Side-chain substitutions in a minibinder against Fusobacterium nucleatum RecR

A binder at this site must cover an uneven surface, where a proline-containing loop lies beside helices that mix nonpolar side chains with lysines and glutamates. The target is recombination protein RecR from Fusobacterium nucleatum subsp. nucleatum, and the binder is a helical protein of 86 residues. All structures and binding effects here are computed, so experiments might show otherwise.

Target sequence: MPTKSLERLILEFNKLPGVGQKSATRYAFHILNQSEEDVKNFAEALLAVKENVKKCHVCGNYCESDTCNICSDNARDHRIICVVEESKDIMILEKTTKFRGVYHVLNGRLDPLNGITPNELNIKSLLERIAKDDIEEIILATNPNIEGETTAMYLAKLMKNFGIKITKLASGIPMGGNLEFSDTATISRALDDRIEI

Starting binder sequence: GFEGMSKKEIKEYPYNKAMEYFLPESEEALYRMQIRDTYITQLEVMYEYLTKDTIPETEDFLEKSKEFLSEAEYQEMVRLYQEALQ

Structure prediction before any mutation:
């Protein structure tokens, strides 16, 4: 039987998504066997995240200043805004090293069953950015599921008369993929979204 | 037409109209307008995703939308979904 303190630590790890009882126990015993210095560093990292991380007042990205590093980067093309659901999506898109515009983080997606309306998302500030700045293009980079597509379509309708280019990330068969191993929904979307060359 | 408006006023008009969606007249009126528009948009998205196979959650989502749509809007969505599922 674990001690009271060890049991509490197991419970806290078990709260993490994808972490069951067996893994939570293994992590807790690992912590118990670490040096006090390593445990202190871990605890300080947990606390520092809660103390120092906030949202960029321009785009809503996670940062530790009032404005994030991307919004502050004068070498980027600030006329092109890529709209994403969450800050972690920025990390994924930045790995391509091909995108030289800036981002806007919605902090969620539309979900009417759960009462998530445009007012609950970071949409008003997006409209304010577009009205203030000389924006040329909005790239809608929400996830390719019902809620993400609903969010993208809502935004496209809201902005359709702004006289700016509105695009959406292409969906389809991944580069290097085979038709044989793609599921039917992926192939159907690729056919619907076929382009003329 | 925007007769009598400057080029700048014509360019800014769509932004001003879109911002009205976020101006509070009352919190309840704002919520009901936005939730209605969100339901309609999601119903349109789901309609485009319909296949020959019935999506089990479509009927439940459509029924829940009834609270927020007008009777005419709801009946039109019911008609469209029935035709698509034939």
């Amino acid at each position: 039987m674990p001690t009271k303190s060890l049991e509490r630590l197991i419970l806290e790890f078990n709260k993490l998504p994808g972490v069951g009882q067996k893994s939570a126990t293994r992590y807790a015993f690992h912590i118990l066997n670490q040096s006090e210095e390593d445990v202190k560093n871990f605890a300080e990292a947990l606390l520092a995240v809660k103390e120092n991380v906030k949202k960029c007042h321009v785009c809503g990205n996670y940062c530790e200043s009032d404005t994030c590093n991307i919004c502050s980067d004068n070498a980027r093309d600030h006329r092109i805004i890529c709209v994403v659901e969450e800050s972690k999506d920025i990390m994924i898109l930045e790995k391509t090293t091909k995108f030289r515009g800036v981002y806007h983080v919605l902090n969620g997606r539309l979900d009417p069953l759960n009462g998530i309306t445009p007012n609950e998302l970071n949409i008003k500030s997006l409209l304010e950015r577009i009205a203030k700045d000389d924006i040329e293009e909005i790239i809608l980079a929400t996830n390719p599921n019902i809620e993400g597509e609903t969010t993208a379509m809502y935004l496209a309708k809201l902005m359709k008369n702004f006289g700016i280019k509105i695009t959406k990330l292409a969906s389809g068969i991944p580069m290097g993929g085979n038709l044989e191993f793609s599921d039917t929904a992926t192939i159907s979307r690729a056919l619907d979204d076929r382009i003329e060359i | 037409g925007f007769e009598g408006m400057s080029k700048k006023e014509i360019k800014e008009y769509p932004y001003n109209k879109a911002m009205e969606y976020f101006l509070p007249e009352s919190e309840e009126a704002l919520y009901r307008m936005q939730i209605r528009d969100t339901y309609i948009t999601q119903l349109e998205v789901m309609y485009e995703y319909l296949t020959k196979d019935t999506i089990p959650e479509t009927e439940d989502f459509l029924e829940k939308s009834k609270e927020f749509l007008s009777e005419a809007e709801y009946q039109e969505m019911v008609r469209l979904y029935q035709e698509a599922l034939q």

Binder helix 1 lies against target K124, L127, L158 and F162. Helix 2 runs from the target loop around P112 to the helix bearing I146, T150 and M153, while helix 3 meets the same loop at P112 and L113. Every mutation is in the binder, and residues numbered above 100 belong to the target. Each candidate is compared with the working design, the best sequence up to that point, which is initially the starting binder.

Q42V is predicted to underperform the working design. In helix 2, glutamine rests against target P112, I146 and T150. Valine keeps P112 and T150 but loses I146, and binder Q34 stops packing against T117. The shorter, branched side chain probably spans the gap between the target's loop and helix less well.

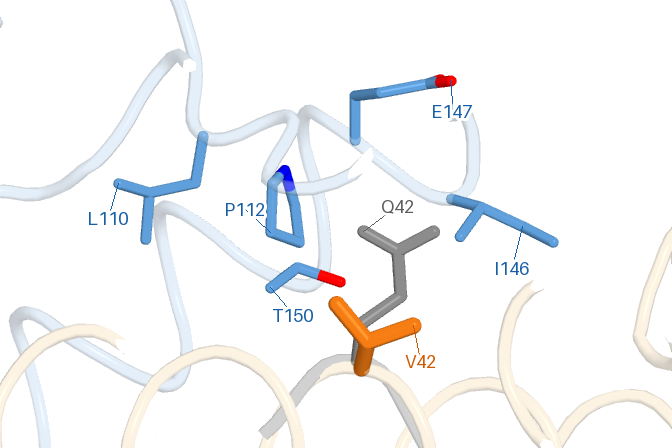
Q42V near target P112, I146 and T150, with the old side chain in gray, the new one in orange and target residues in blue. Each close-up shows one of several predicted models, with close polar atoms joined by dashes; the text goes by what most predictions agree on, which may be fewer bonds.

If D37R is made, predicted binding goes down sharply. This helix 2 aspartate has no persistent target contact, and the arginine variant cannot be placed reliably, so the contacts do not explain the loss. The added bulk or reversed charge may be responsible.

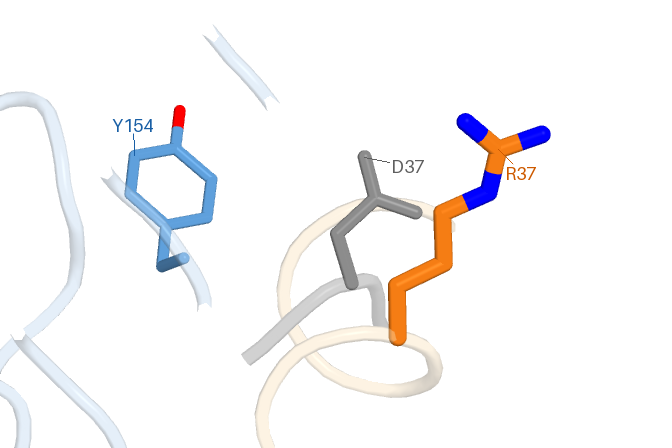
D37R beside target Y154.

In a word, the prediction for I35L is worse. Isoleucine in helix 2 fits against target P112, G115 and T117, whereas leucine misses G115. A new hydrogen bond between binder Q42 and target T150 does not make up the difference. The two side chains are nonpolar isomers, which suggests that the loop is sensitive to where they branch.

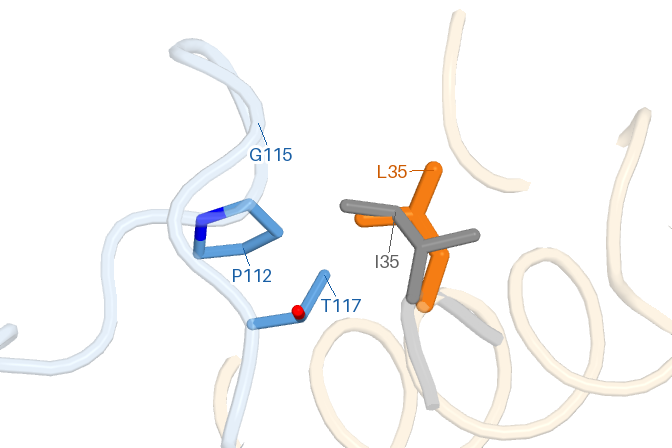
I35L with target P112, G115 and T117.

In this binder, I35N greatly reduces computed binding. No dependable arrangement of the complex emerges to replace the one with isoleucine on P112, G115 and T117. Taken with the milder cost of leucine, this suggests that the position needs nonpolar character first and a matching shape second.

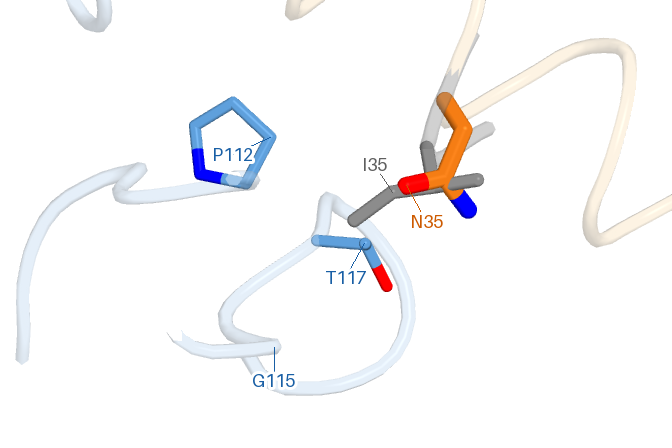
I35N with target P112, G115 and T117.

Once Y49N is made, the modelled interaction is severely undermined. Near the end of helix 2, tyrosine lies against target I146 and E149 and hydrogen-bonds to the latter. The variant's binding geometry is uncertain. Asparagine can also donate a hydrogen bond, but probably lacks the reach and packing surface of the ring.

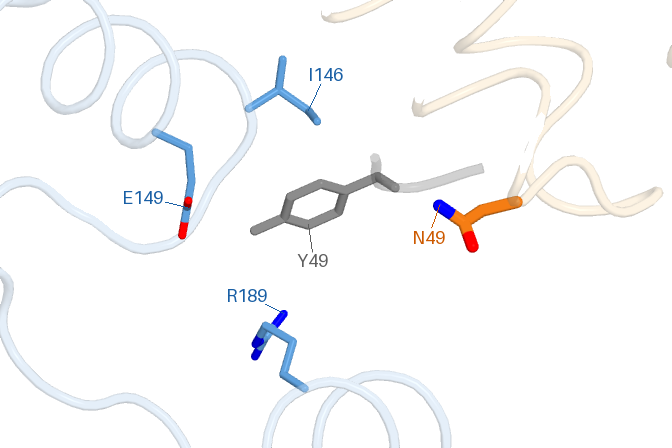
Y49N overlaid on the earlier design's pose, with target I146, E149 and R189.

Q42E is expected to fall far short of the working design. Glutamate is nearly the size of the glutamine lying among target P112, I146 and T150, yet yields no trustworthy complex. A negative charge may be costly in this partly enclosed space near target E147. Together with valine, it points to a need for both length and neutrality.

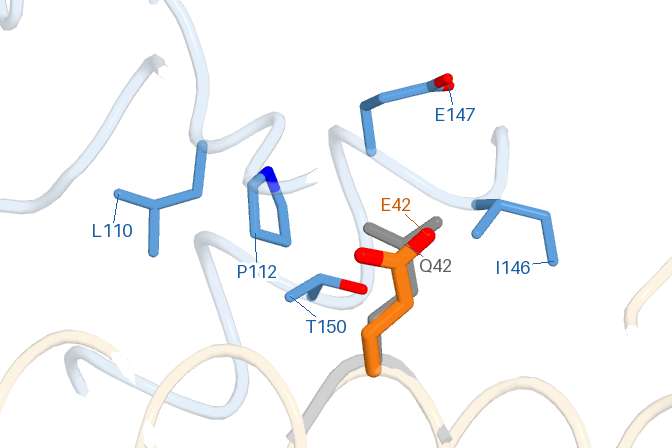
Q42E among target P112, I146, E147 and T150.

With Y39D, predicted binding drops steeply. The helix 2 tyrosine sits against target P112, and with aspartate the binder has no well-defined placement. Aromatic rings pair well with proline, and a small carboxylate that prefers water is presumably a poor substitute.

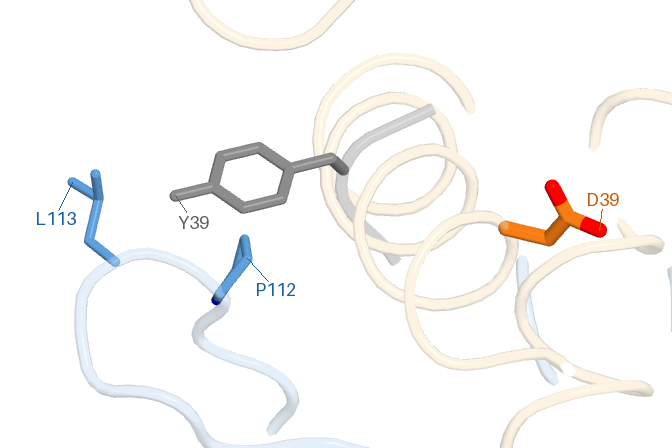
Y39D overlaid on the earlier design's pose, with target P112 and L113.

The computed verdict on M46L is worse. Both side chains reach target I146 from helix 2. The variant even adds packing of binder F22 on L158 and hydrogen bonds from Y39 to the P112 backbone and from Q42 to T150. These contacts leave the decline unexplained, and they show that added contacts need not improve a design.

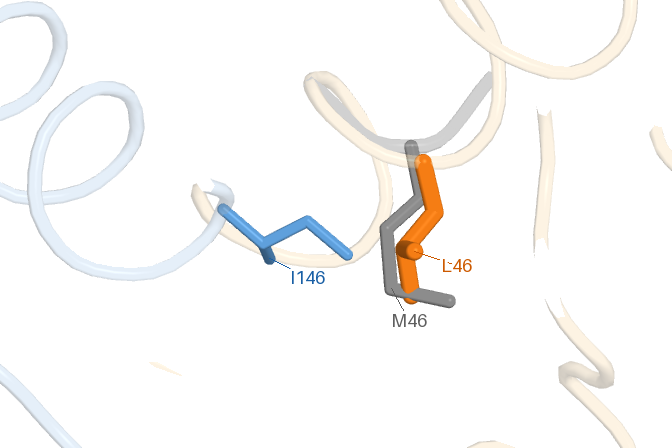
M46L beside target I146.

P14V reduces predicted binding. Proline in helix 1 touches target N161 and F162, while valine retains only F162. Binder A18, a turn along the helix, also loses L158 and F162. The branched side chain may shift how this stretch sits on the target.

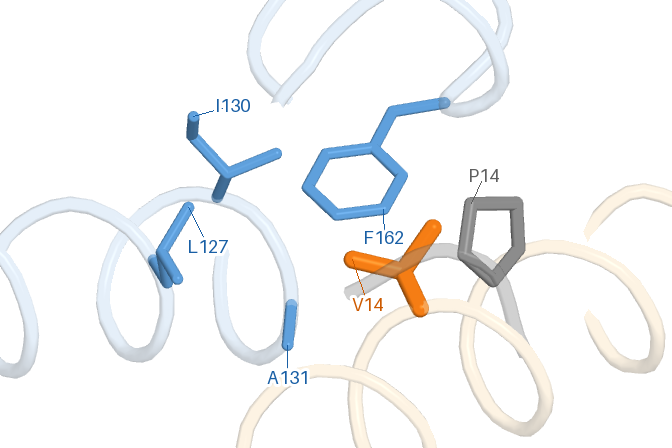
P14V with the old binder overlaid on the new pose, near target L127, I130, A131 and F162.

After V45R, the modelled interaction is much weaker. Valine in helix 2 nestles among target E149, T150 and M153. Although arginine could in principle pair with E149, the variant finds no reliable bound position. The space probably suits a compact nonpolar group better than a long charged one.

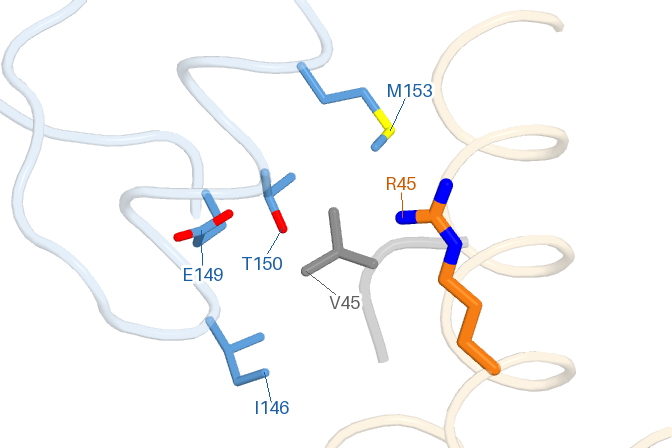
V45R overlaid on the earlier design's pose, with target I146, E149, T150 and M153.

E48M is predicted to outperform the working design by a wide margin. The helix 2 glutamate has no lasting target contact, and methionine only grazes M153. Elsewhere, binder Y49 gains packing and a hydrogen bond with target R189, and Y39 reaches L113. The benefit may come from these indirect changes, or from removing a negative charge near the target's E149 and M153. E48M is carried forward.

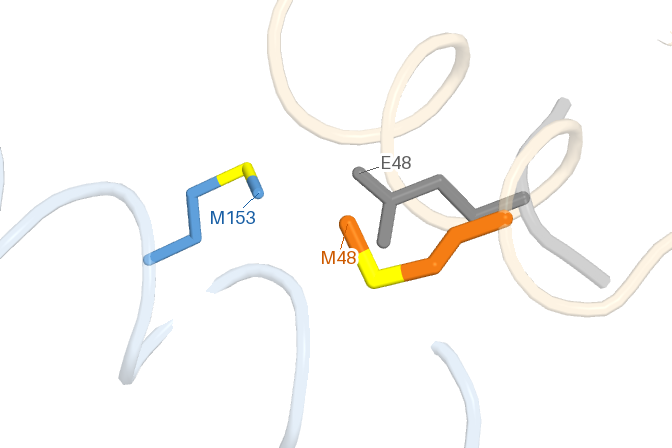
E48M beside target M153.

If F22Y is added, predicted binding stays about level. Phenylalanine in helix 1 contacts target P118, N119, I123, K124 and L127. Tyrosine instead hydrogen-bonds to Y154 and leans on L158, which binder A18 no longer touches. One set of interactions appears to offset the other, and F22 is retained.

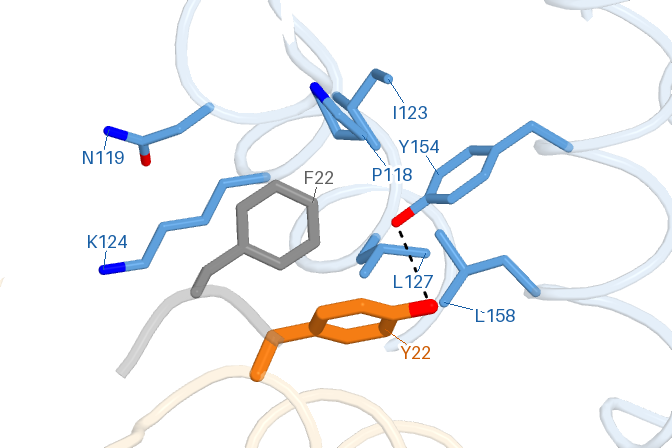
F22Y among target P118, I123, K124, L127, Y154 and L158.

For Y39D, now in the presence of E48M, the prediction is far worse. Tyrosine here covers both target P112 and L113, and the aspartate variant again cannot be positioned with confidence. The gain from E48M does not appear to relieve the need for packing at this loop.

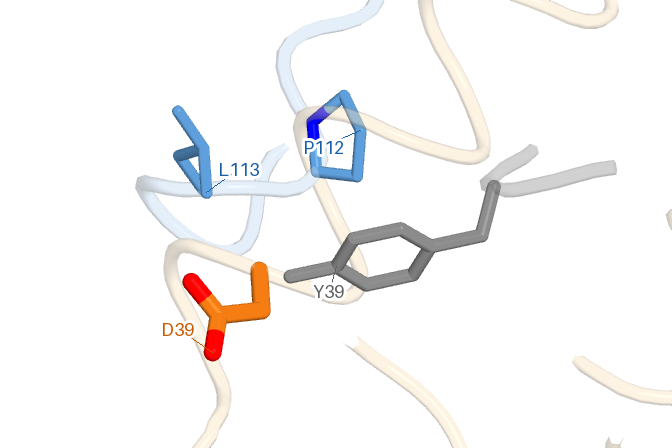
Y39D overlaid on the earlier design's pose, beside target P112 and L113.

In this binder, A18S scarcely alters computed binding. Serine preserves the helix 1 contacts with target L158 and F162 and adds a hydrogen bond to the L158 backbone. Binder Y15 exchanges I130 for L127 and E128, and Y21 gains Y154. The new bond may only repay the cost of taking a hydroxyl out of water. The working design keeps A18.

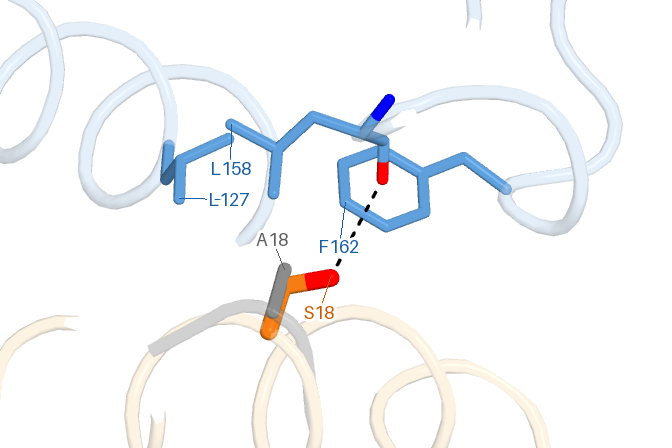
A18S with target L127, L158 and F162.

Once P14G is made, the modelled interaction is strengthened. Glycine only brushes target N161 and F162, against which proline rests, but its neighbors adjust. Binder K11 gains a hydrogen bond to the D133 backbone, Y13 meets N161, and Y15 trades I130 for L127, while A18 loses F162 and M19 loses L127. Relief of proline's strain on the helix is unlikely to be the whole reason, since valine also removes proline and fares worse. Having no side chain may let helix 1 settle more favorably. P14G joins E48M in the working design.

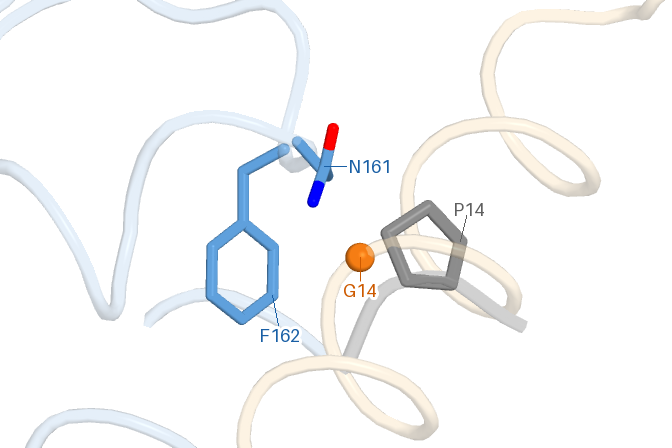
P14G beside target N161 and F162.

Y31L is predicted to trail the working design by a large margin. Tyrosine, early in helix 2, covers target G115 and T117, whereas leucine makes only faint contact with T117. Packing is also lost between binder L30 and N119, Q34 and T117, and I35 and P112, although F22 gains L127. The broad ring probably helps seat this whole end of the helix.

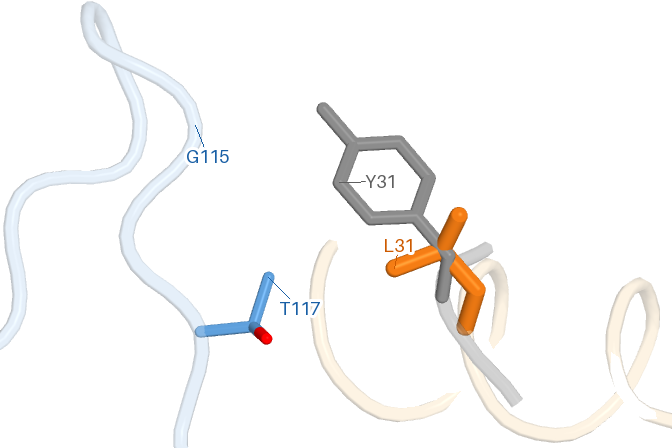
Y31L with target G115 and T117.

If F61G is made, expected binding falls heavily. Phenylalanine reaches from helix 3 to target P112 and L113, and without it the bound arrangement is unresolved. Glycine removes that nonpolar surface and may also loosen the binder's own helix.

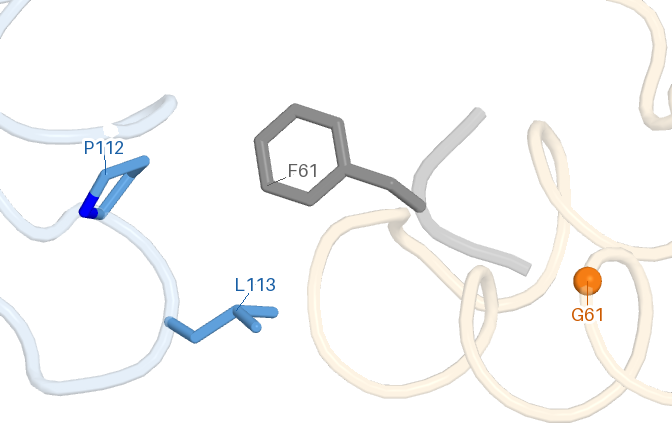
F61G overlaid on the earlier design's pose, with target P112 and L113.

In a word, the prediction for F22Y alongside P14G+E48M is neutral. Phenylalanine here touches target P118, I123, K124 and L158, of which tyrosine keeps only K124. Binder A18 gains F162 and Y49 gains I146, while T51 loses T184. The changes again seem roughly to balance, this time without a hydrogen bond to Y154, and F22 stays.

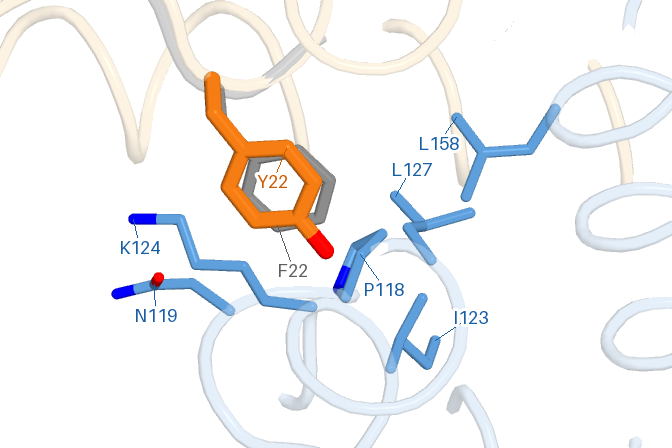
F22Y among target P118, I123, K124, L127 and L158.

The best design overall is P14G+E48M, which has a confidently modelled interface and is predicted to bind far better than the starting binder.

Final binder sequence: GFEGMSKKEIKEYGYNKAMEYFLPESEEALYRMQIRDTYITQLEVMYMYLTKDTIPETEDFLEKSKEFLSEAEYQEMVRLYQEALQ

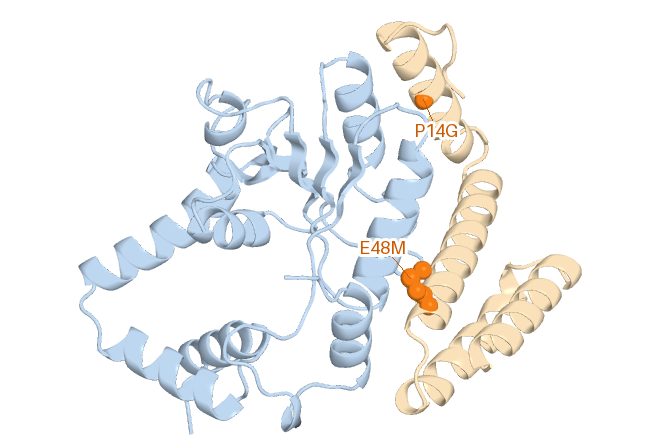
The final complex, with the target in pale blue, the binder in pale orange and the changes P14G+E48M as orange spheres.

The predictions favor a binder that surrounds the target segment from P112 to T117 with aromatic and nonpolar side chains: rings at Y31, Y39 and F61, and isoleucine at 35. Farther along helix 2, they favor a long neutral Q42, a compact V45, methionines at 46 and 48, and Y49 reaching target E149 and R189. The final model also has hydrogen bonds from binder Q34 to target T117 and N119 and from T41 to K157, plus a salt bridge between E44 and K157, although no candidate tests these positions.

Helix 1 appears more tolerant, accepting serine at 18 and tyrosine at 22, but it favors glycine over proline at 14, and proline over valine. The predictions argue most strongly against negative charge at 39 or 42, arginine at 37 or 45, asparagine at 35, and replacing the rings at 31, 49 or 61 with smaller residues. Even the conservative change to leucine at 35 or 46 is disfavored.